The starting design was a nanobody (VHH) modelled against a MerR-family DNA-binding transcriptional regulator from Pseudomonadota. All structures and binding changes described here were computed, and none was checked by experiment.

Target sequence: MSQSRSKLTLGQLAKRVGLARSSILYYESIGLLAPHGRSPAGYRFYGESELDRLLTIRRLRESGLALADIRSILSPSEESAARGGTGPMALLEKRLLGLSQEVQRIRKQQRDLARLLAAPDVLNGRQHWDKESWVELLRRAGFNEEAMHLWHIEFEREDPDQHASFLKLLGLDPAEVARIRCWSRVKTDK

Starting nanobody: EVQLVESGGGLVQPGGSLRLSCAASGFLVIFFDVSWVRQAPGKGLEWIGRISFGGTTDYNPSLKSLVTISRDNSKNTLYLQMNSLRAEDTATYYCAKPKTYTGGLYYNINLLASWGQGTTVTVSS

Residues are numbered sequentially along each chain, not by an antibody scheme. In CDR1, Leu28 lay against the target's Pro88 and Met89, while Phe31 and Phe32 covered its Ile73 to Pro76 stretch. Phe53 of CDR2 rested on the target helix bearing Asp52, Arg53 and Thr56, and CDR3 ran alongside target residues Gly31 to His36. Each mutant was compared with the baseline, the best design up to that point.

## Tyr101Asp

Tyr101 of CDR3 shared a backbone hydrogen bond with the target's Gly31, lay against its Leu33, Ala34, Glu50 and Arg53, and also hydrogen-bonded to Glu50. Substitution by aspartate was predicted to impair binding severely. No reliable pose emerged, probably because a broad ring had given way to a negative charge near the target's Glu50.

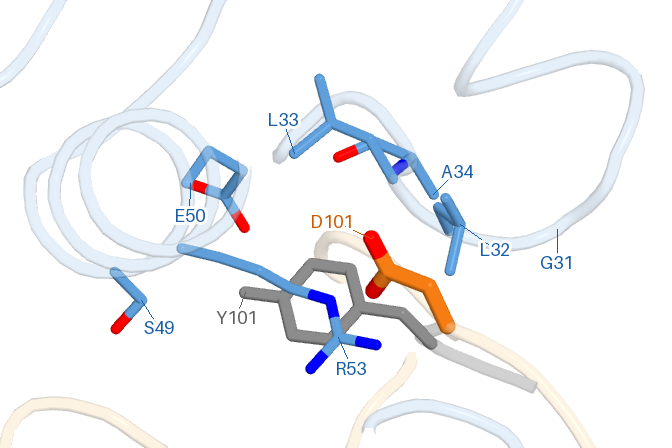
Tyr101Asp laid onto the earlier pose, with the old side chain gray, the new one orange, and target residues including Gly31, Glu50 and Arg53 blue. Only one of the repeated predictions is pictured each time, with dashes for its possible hydrogen bonds; the text goes by what most predictions agree on, which may be fewer bonds.

## Phe53Tyr

A hydroxyl was added to the binder's Phe53, which touched the target's Asp52, Arg53 and Thr56. Predicted binding was essentially unchanged, so phenylalanine stayed. Tyrosine kept those contacts and hydrogen-bonded to Thr56, a gain perhaps offset by the cost of taking the hydroxyl out of water.

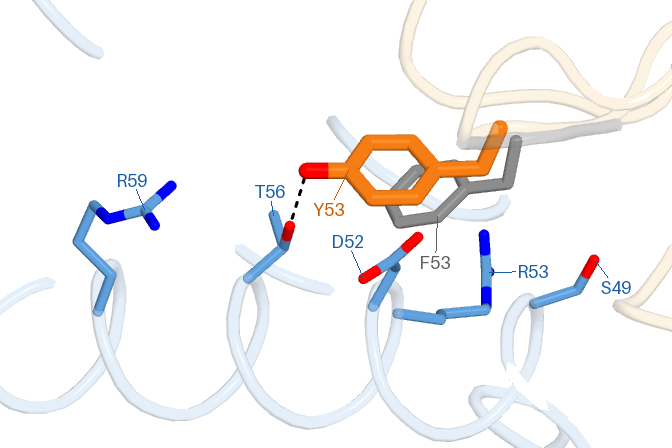
Phe53Tyr beside the target's Asp52, Arg53 and Thr56.

## Ile30Ser and Phe32Gln

Two CDR1 residues changed together: Ile30, which had no lasting target contact, became serine, and Phe32, which lay on the target's Leu74, Ser75 and Pro76, became glutamine. The mutant came out ahead in the prediction and became the baseline.

Gln32 still touched the target's Pro76 and hydrogen-bonded to the backbone of its Ile73 and Leu74, while the binder's Phe31 lost a backbone hydrogen bond to target Arg53. Removing a bulky ring may have eased the fit, but the effects of the two substitutions could not be separated.

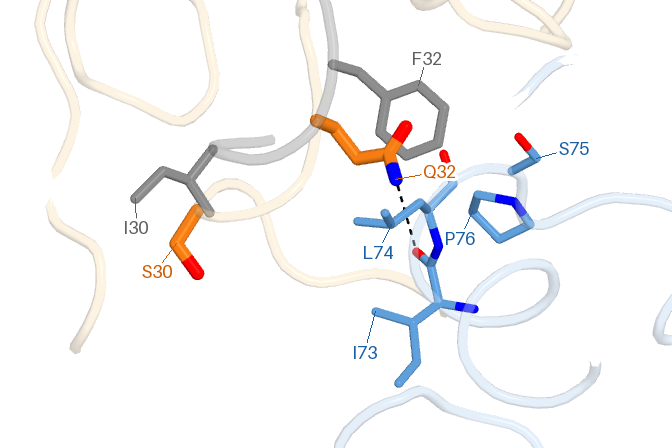
Phe32Gln and Ile30Ser, with target residues Ile73 to Pro76.

## Gln32Lys

Lysine replaced the binder's Gln32, whose partners were the target's Pro76 and the backbone of Ile73 and Leu74. The calculation strongly disfavored this mutant, and it was dropped. It could not be placed with confidence. A long, charged side chain plausibly fitted poorly against a stretch with no acidic residue to receive it.

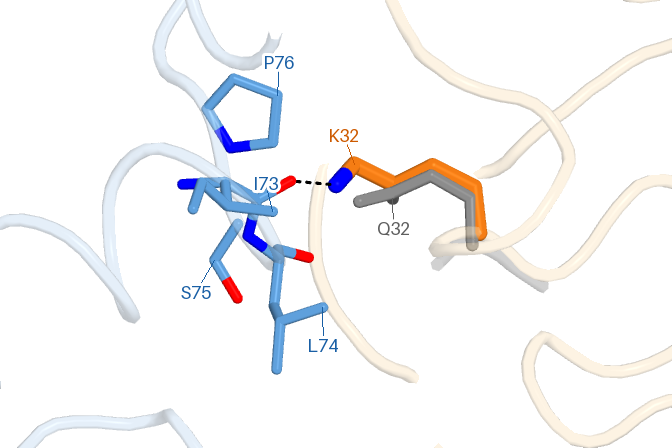
Gln32Lys beside target residues Ile73 to Pro76.

## Lys97Glu

Lys97, at the base of CDR3, leaned on the target's Pro76. Reversing its charge with glutamate left the modelled interaction about as strong as before, and lysine was retained. Glu97 and the binder's Ser114 each hydrogen-bonded to target Ser77, and the binder's Lys99 met target Glu78. One set of contacts had apparently been traded for another of similar worth.

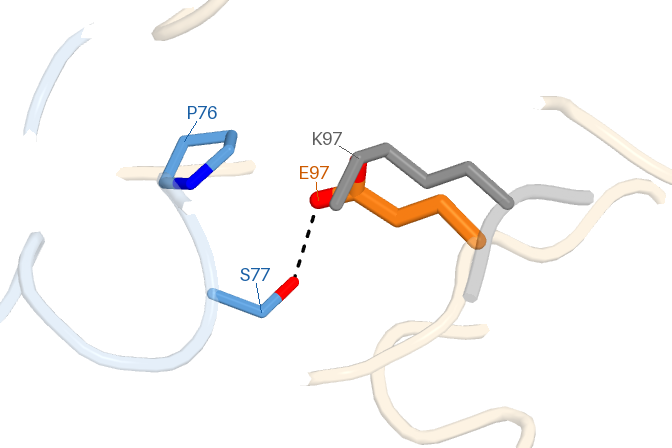
Lys97Glu near the target's Pro76 and Ser77.

## Gln32Phe and Asn110Asp

The binder's Gln32, in contact with target Ile73, Leu74 and Pro76, reverted to phenylalanine, while Asn110 of CDR3, with no regular target partner, became aspartate. The pair underperformed badly in silico and was discarded. No dependable pose was found. The returning ring may have crowded the target loop, but the starting design had accommodated it, so the new charge may also have contributed.

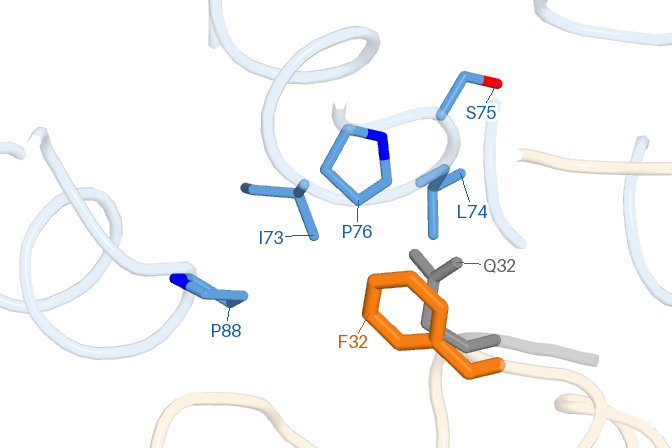
Gln32Phe with the target's Ile73 to Pro76 and Pro88.

## Gly103His

Histidine replaced Gly103 of CDR3, which only grazed the target's Ala34, Pro35, His36 and Glu50. The modelled interaction became much weaker, and glycine stayed. The mutant's placement was uncertain. Glycine's light contact probably reflected a close approach of the backbone, with no room for a ring.

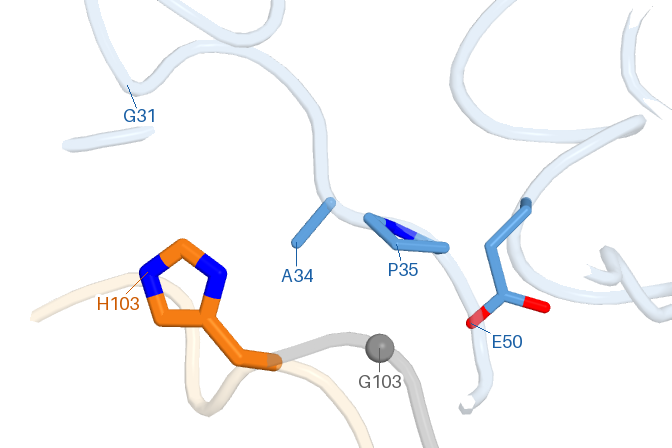
Gly103His among the target's Gly31, Ala34, Pro35 and Glu50.

## Gly104Arg

The neighboring Gly104, whose backbone hydrogen-bonded to that of the target's Pro35 and His36, became arginine. This mutant fell far behind in the prediction and was not kept. It had no convincing pose. Although arginine carries the same backbone groups, its bulk or its narrower range of backbone angles may have prevented the pairing.

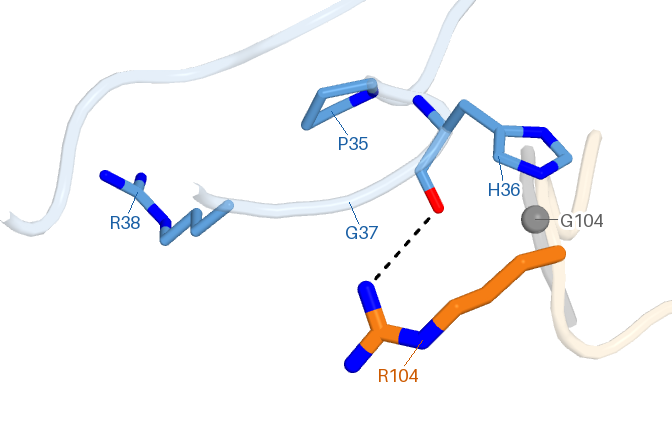
Gly104Arg beside target residues Pro35 to Arg38.

## Asp58Glu and Lys97Asn

Asp58 of CDR2, which brushed the target's Ser49, became glutamate, and the binder's Lys97, resting on target Pro76, became asparagine. The calculation showed no clear preference, so the baseline stood. Neither new residue held a contact, while the binder's Val2 reached target Ser77 and its Glu1 came near the like-charged target Glu78. The lost contacts seemed minor, although opposing effects could have cancelled.

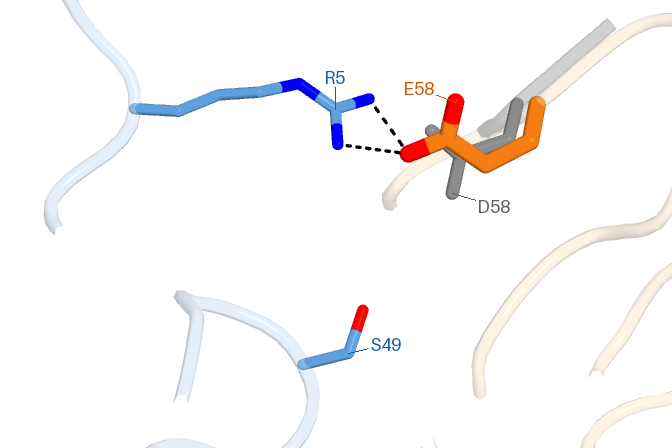
Asp58Glu with the target's Arg5 and Ser49.

## Gln32Val

Valine replaced the binder's Gln32, which hydrogen-bonded to the target backbone at Ile73 and Leu74 and touched Pro76. The substitution was predicted to improve binding and was carried forward.

Val32 kept only the Pro76 contact. However, the binder's Phe31 regained its backbone hydrogen bond to target Arg53, and its Lys97 gained a hydrogen bond to the backbone of target Pro76. A compact nonpolar side chain probably let these neighbors settle, outweighing the loss of glutamine's own bonds.

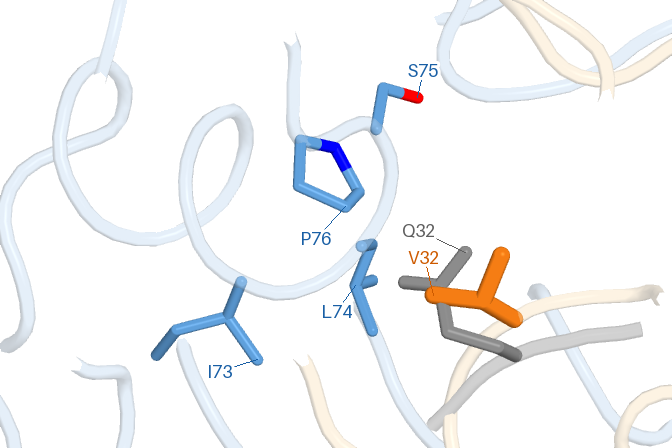
Gln32Val beside target residues Ile73 to Pro76.

## Asp58Ser

The binder's Asp58, now in glancing contact with target Gln3, was changed to serine. The mutant performed much like the baseline in silico and was not adopted. Ser58 had no persistent partner, suggesting that the charge at this peripheral position mattered little.

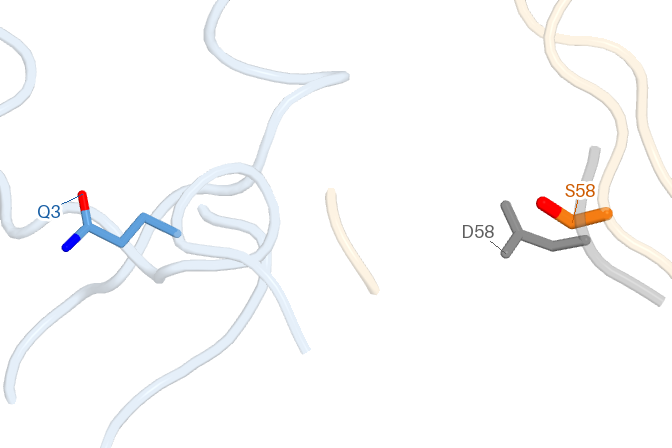
Asp58Ser near the target's Gln3.

## Phe53Asn

The binder's Phe53, which in this baseline lay against target Asp52 and Thr56, became asparagine. The calculation favored the mutant, making it the new baseline. Asn53 only skimmed the target's Asp52, Arg53 and Thr56, so contacts alone did not explain the gain. A small neutral amide may have left this charged helix face better hydrated than either aromatic ring had.

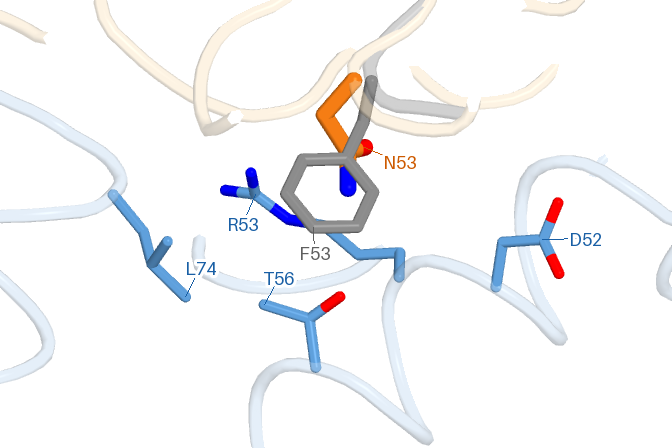
Phe53Asn with the target's Asp52, Arg53, Thr56 and Leu74.

## Asn53Glu

Glutamate replaced the binder's Asn53, which lightly touched target Asp52, Arg53 and Thr56. The modelled interaction weakened sharply, and asparagine remained. No trustworthy pose resulted. Repulsion from the target's Asp52 was a plausible cause, despite the positive Arg53 next to it.

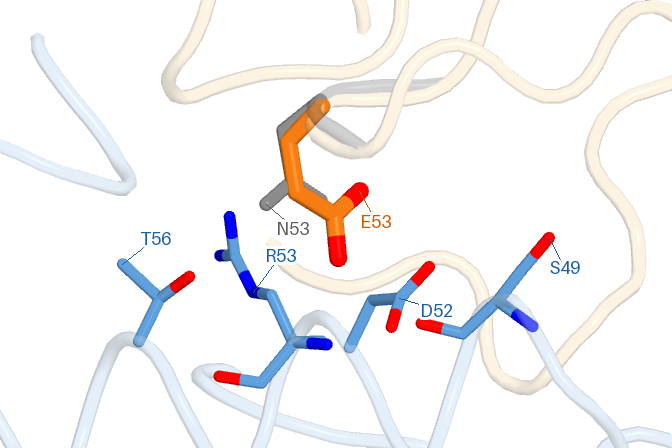
Asn53Glu laid onto the earlier pose, near the target's Ser49, Asp52, Arg53 and Thr56.

## Phe27Gly

Phe27 of CDR1, which sat against the target's Pro76, became glycine. The mutant came out behind in the prediction and was set aside. Gly27 made no sustained contact. Aromatic rings pack well against proline, and losing that pairing, perhaps along with some loop rigidity, was the likely cost.

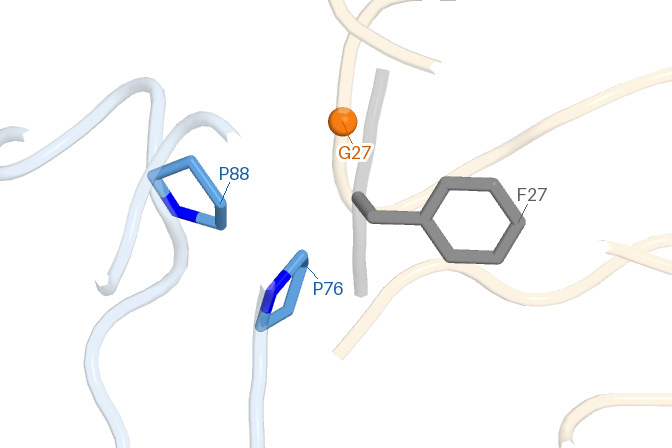
Phe27Gly with the target's Pro76 and Pro88.

## Val32Tyr

Tyrosine replaced the binder's Val32, whose sole partner was target Pro76. The substitution was predicted to impair binding greatly, so valine stayed.

Tyr32 nevertheless hydrogen-bonded to the target backbone from Ile73 to Ser75 and pressed against Leu74, Ser75 and Pro76. The binder's Leu28 and Asn53 also gained contacts, with target Met89 and Arg53 respectively. But target Pro76 lost both its contact with the binder's Phe27 and its hydrogen bond from Lys97. The large ring seemed to make its own contacts at the expense of the surrounding fit.

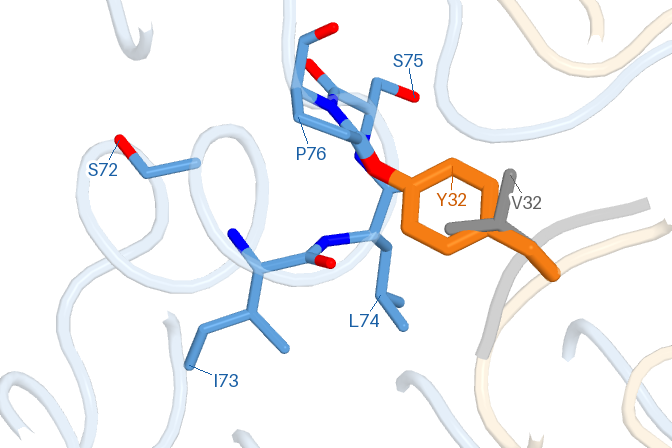
Val32Tyr beside target residues Ser72 to Pro76.

## Lys99Arg

Lys99 of CDR3, in marginal contact with the target's Ser75, became arginine. The prediction was about level, and the baseline held. Arg99 made the same faint contact, consistent with one long cation replacing another at the edge of the interface.

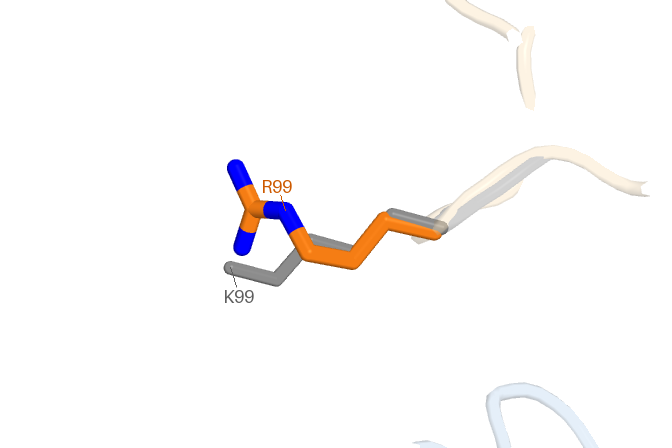
Lys99Arg, with no target residue close enough to be drawn.

## Lys97Met

Methionine replaced the binder's Lys97, which lay on target Pro76 and hydrogen-bonded to its backbone. Computed binding hardly moved, and lysine was kept. Met97 preserved the packing without the hydrogen bond, suggesting that this bond was worth little on its own.

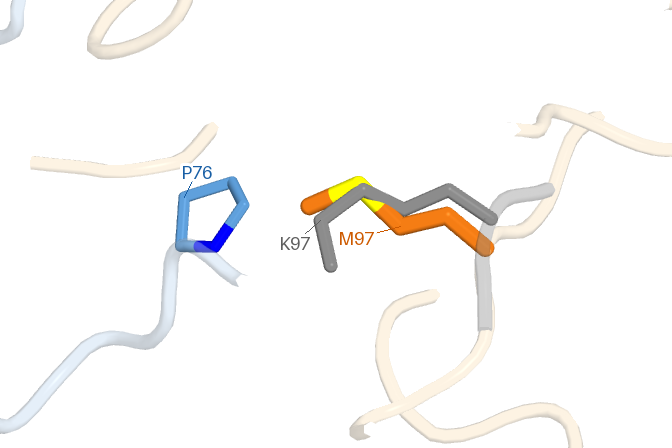
Lys97Met beside the target's Pro76.

## The resulting design and the target's preferences

The best design carried Ile30Ser, Phe32Val and Phe53Asn. It far outperformed the start in silico, with moderate confidence in its predicted interface.

Final nanobody: EVQLVESGGGLVQPGGSLRLSCAASGFLVSFVDVSWVRQAPGKGLEWIGRISNGGTTDYNPSLKSLVTISRDNSKNTLYLQMNSLRAEDTATYYCAKPKTYTGGLYYNINLLASWGQGTTVTVSS

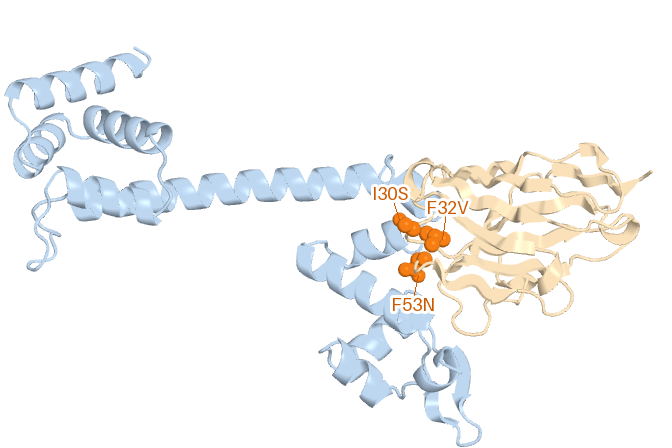
The whole final complex, with the target pale blue, the binder pale orange, and side chains that differ from the start as orange spheres.

The predictions favored a CDR3 lying close along the target's Gly31 to His36, with tyrosine at binder position 101 and glycines at 103 and 104. In CDR1 they favored aromatic Phe27 and a compact, uncharged residue at 32, best of all valine, both against target Pro76. The binder's Phe31 bridged target Thr56, Ile73 and Leu74, although it was never varied. At binder position 53, small neutral asparagine suited the charged helix best, while positions 58, 97 and 99 tolerated the substitutions tried without predicted benefit.

The calculations disfavored acidic residues at binder positions 53 and 101, large side chains at 103 and 104, lysine or tyrosine at 32, and loss of the ring at 27. Across the series, a side chain's fit with its surroundings appeared to matter more than how many contacts it made.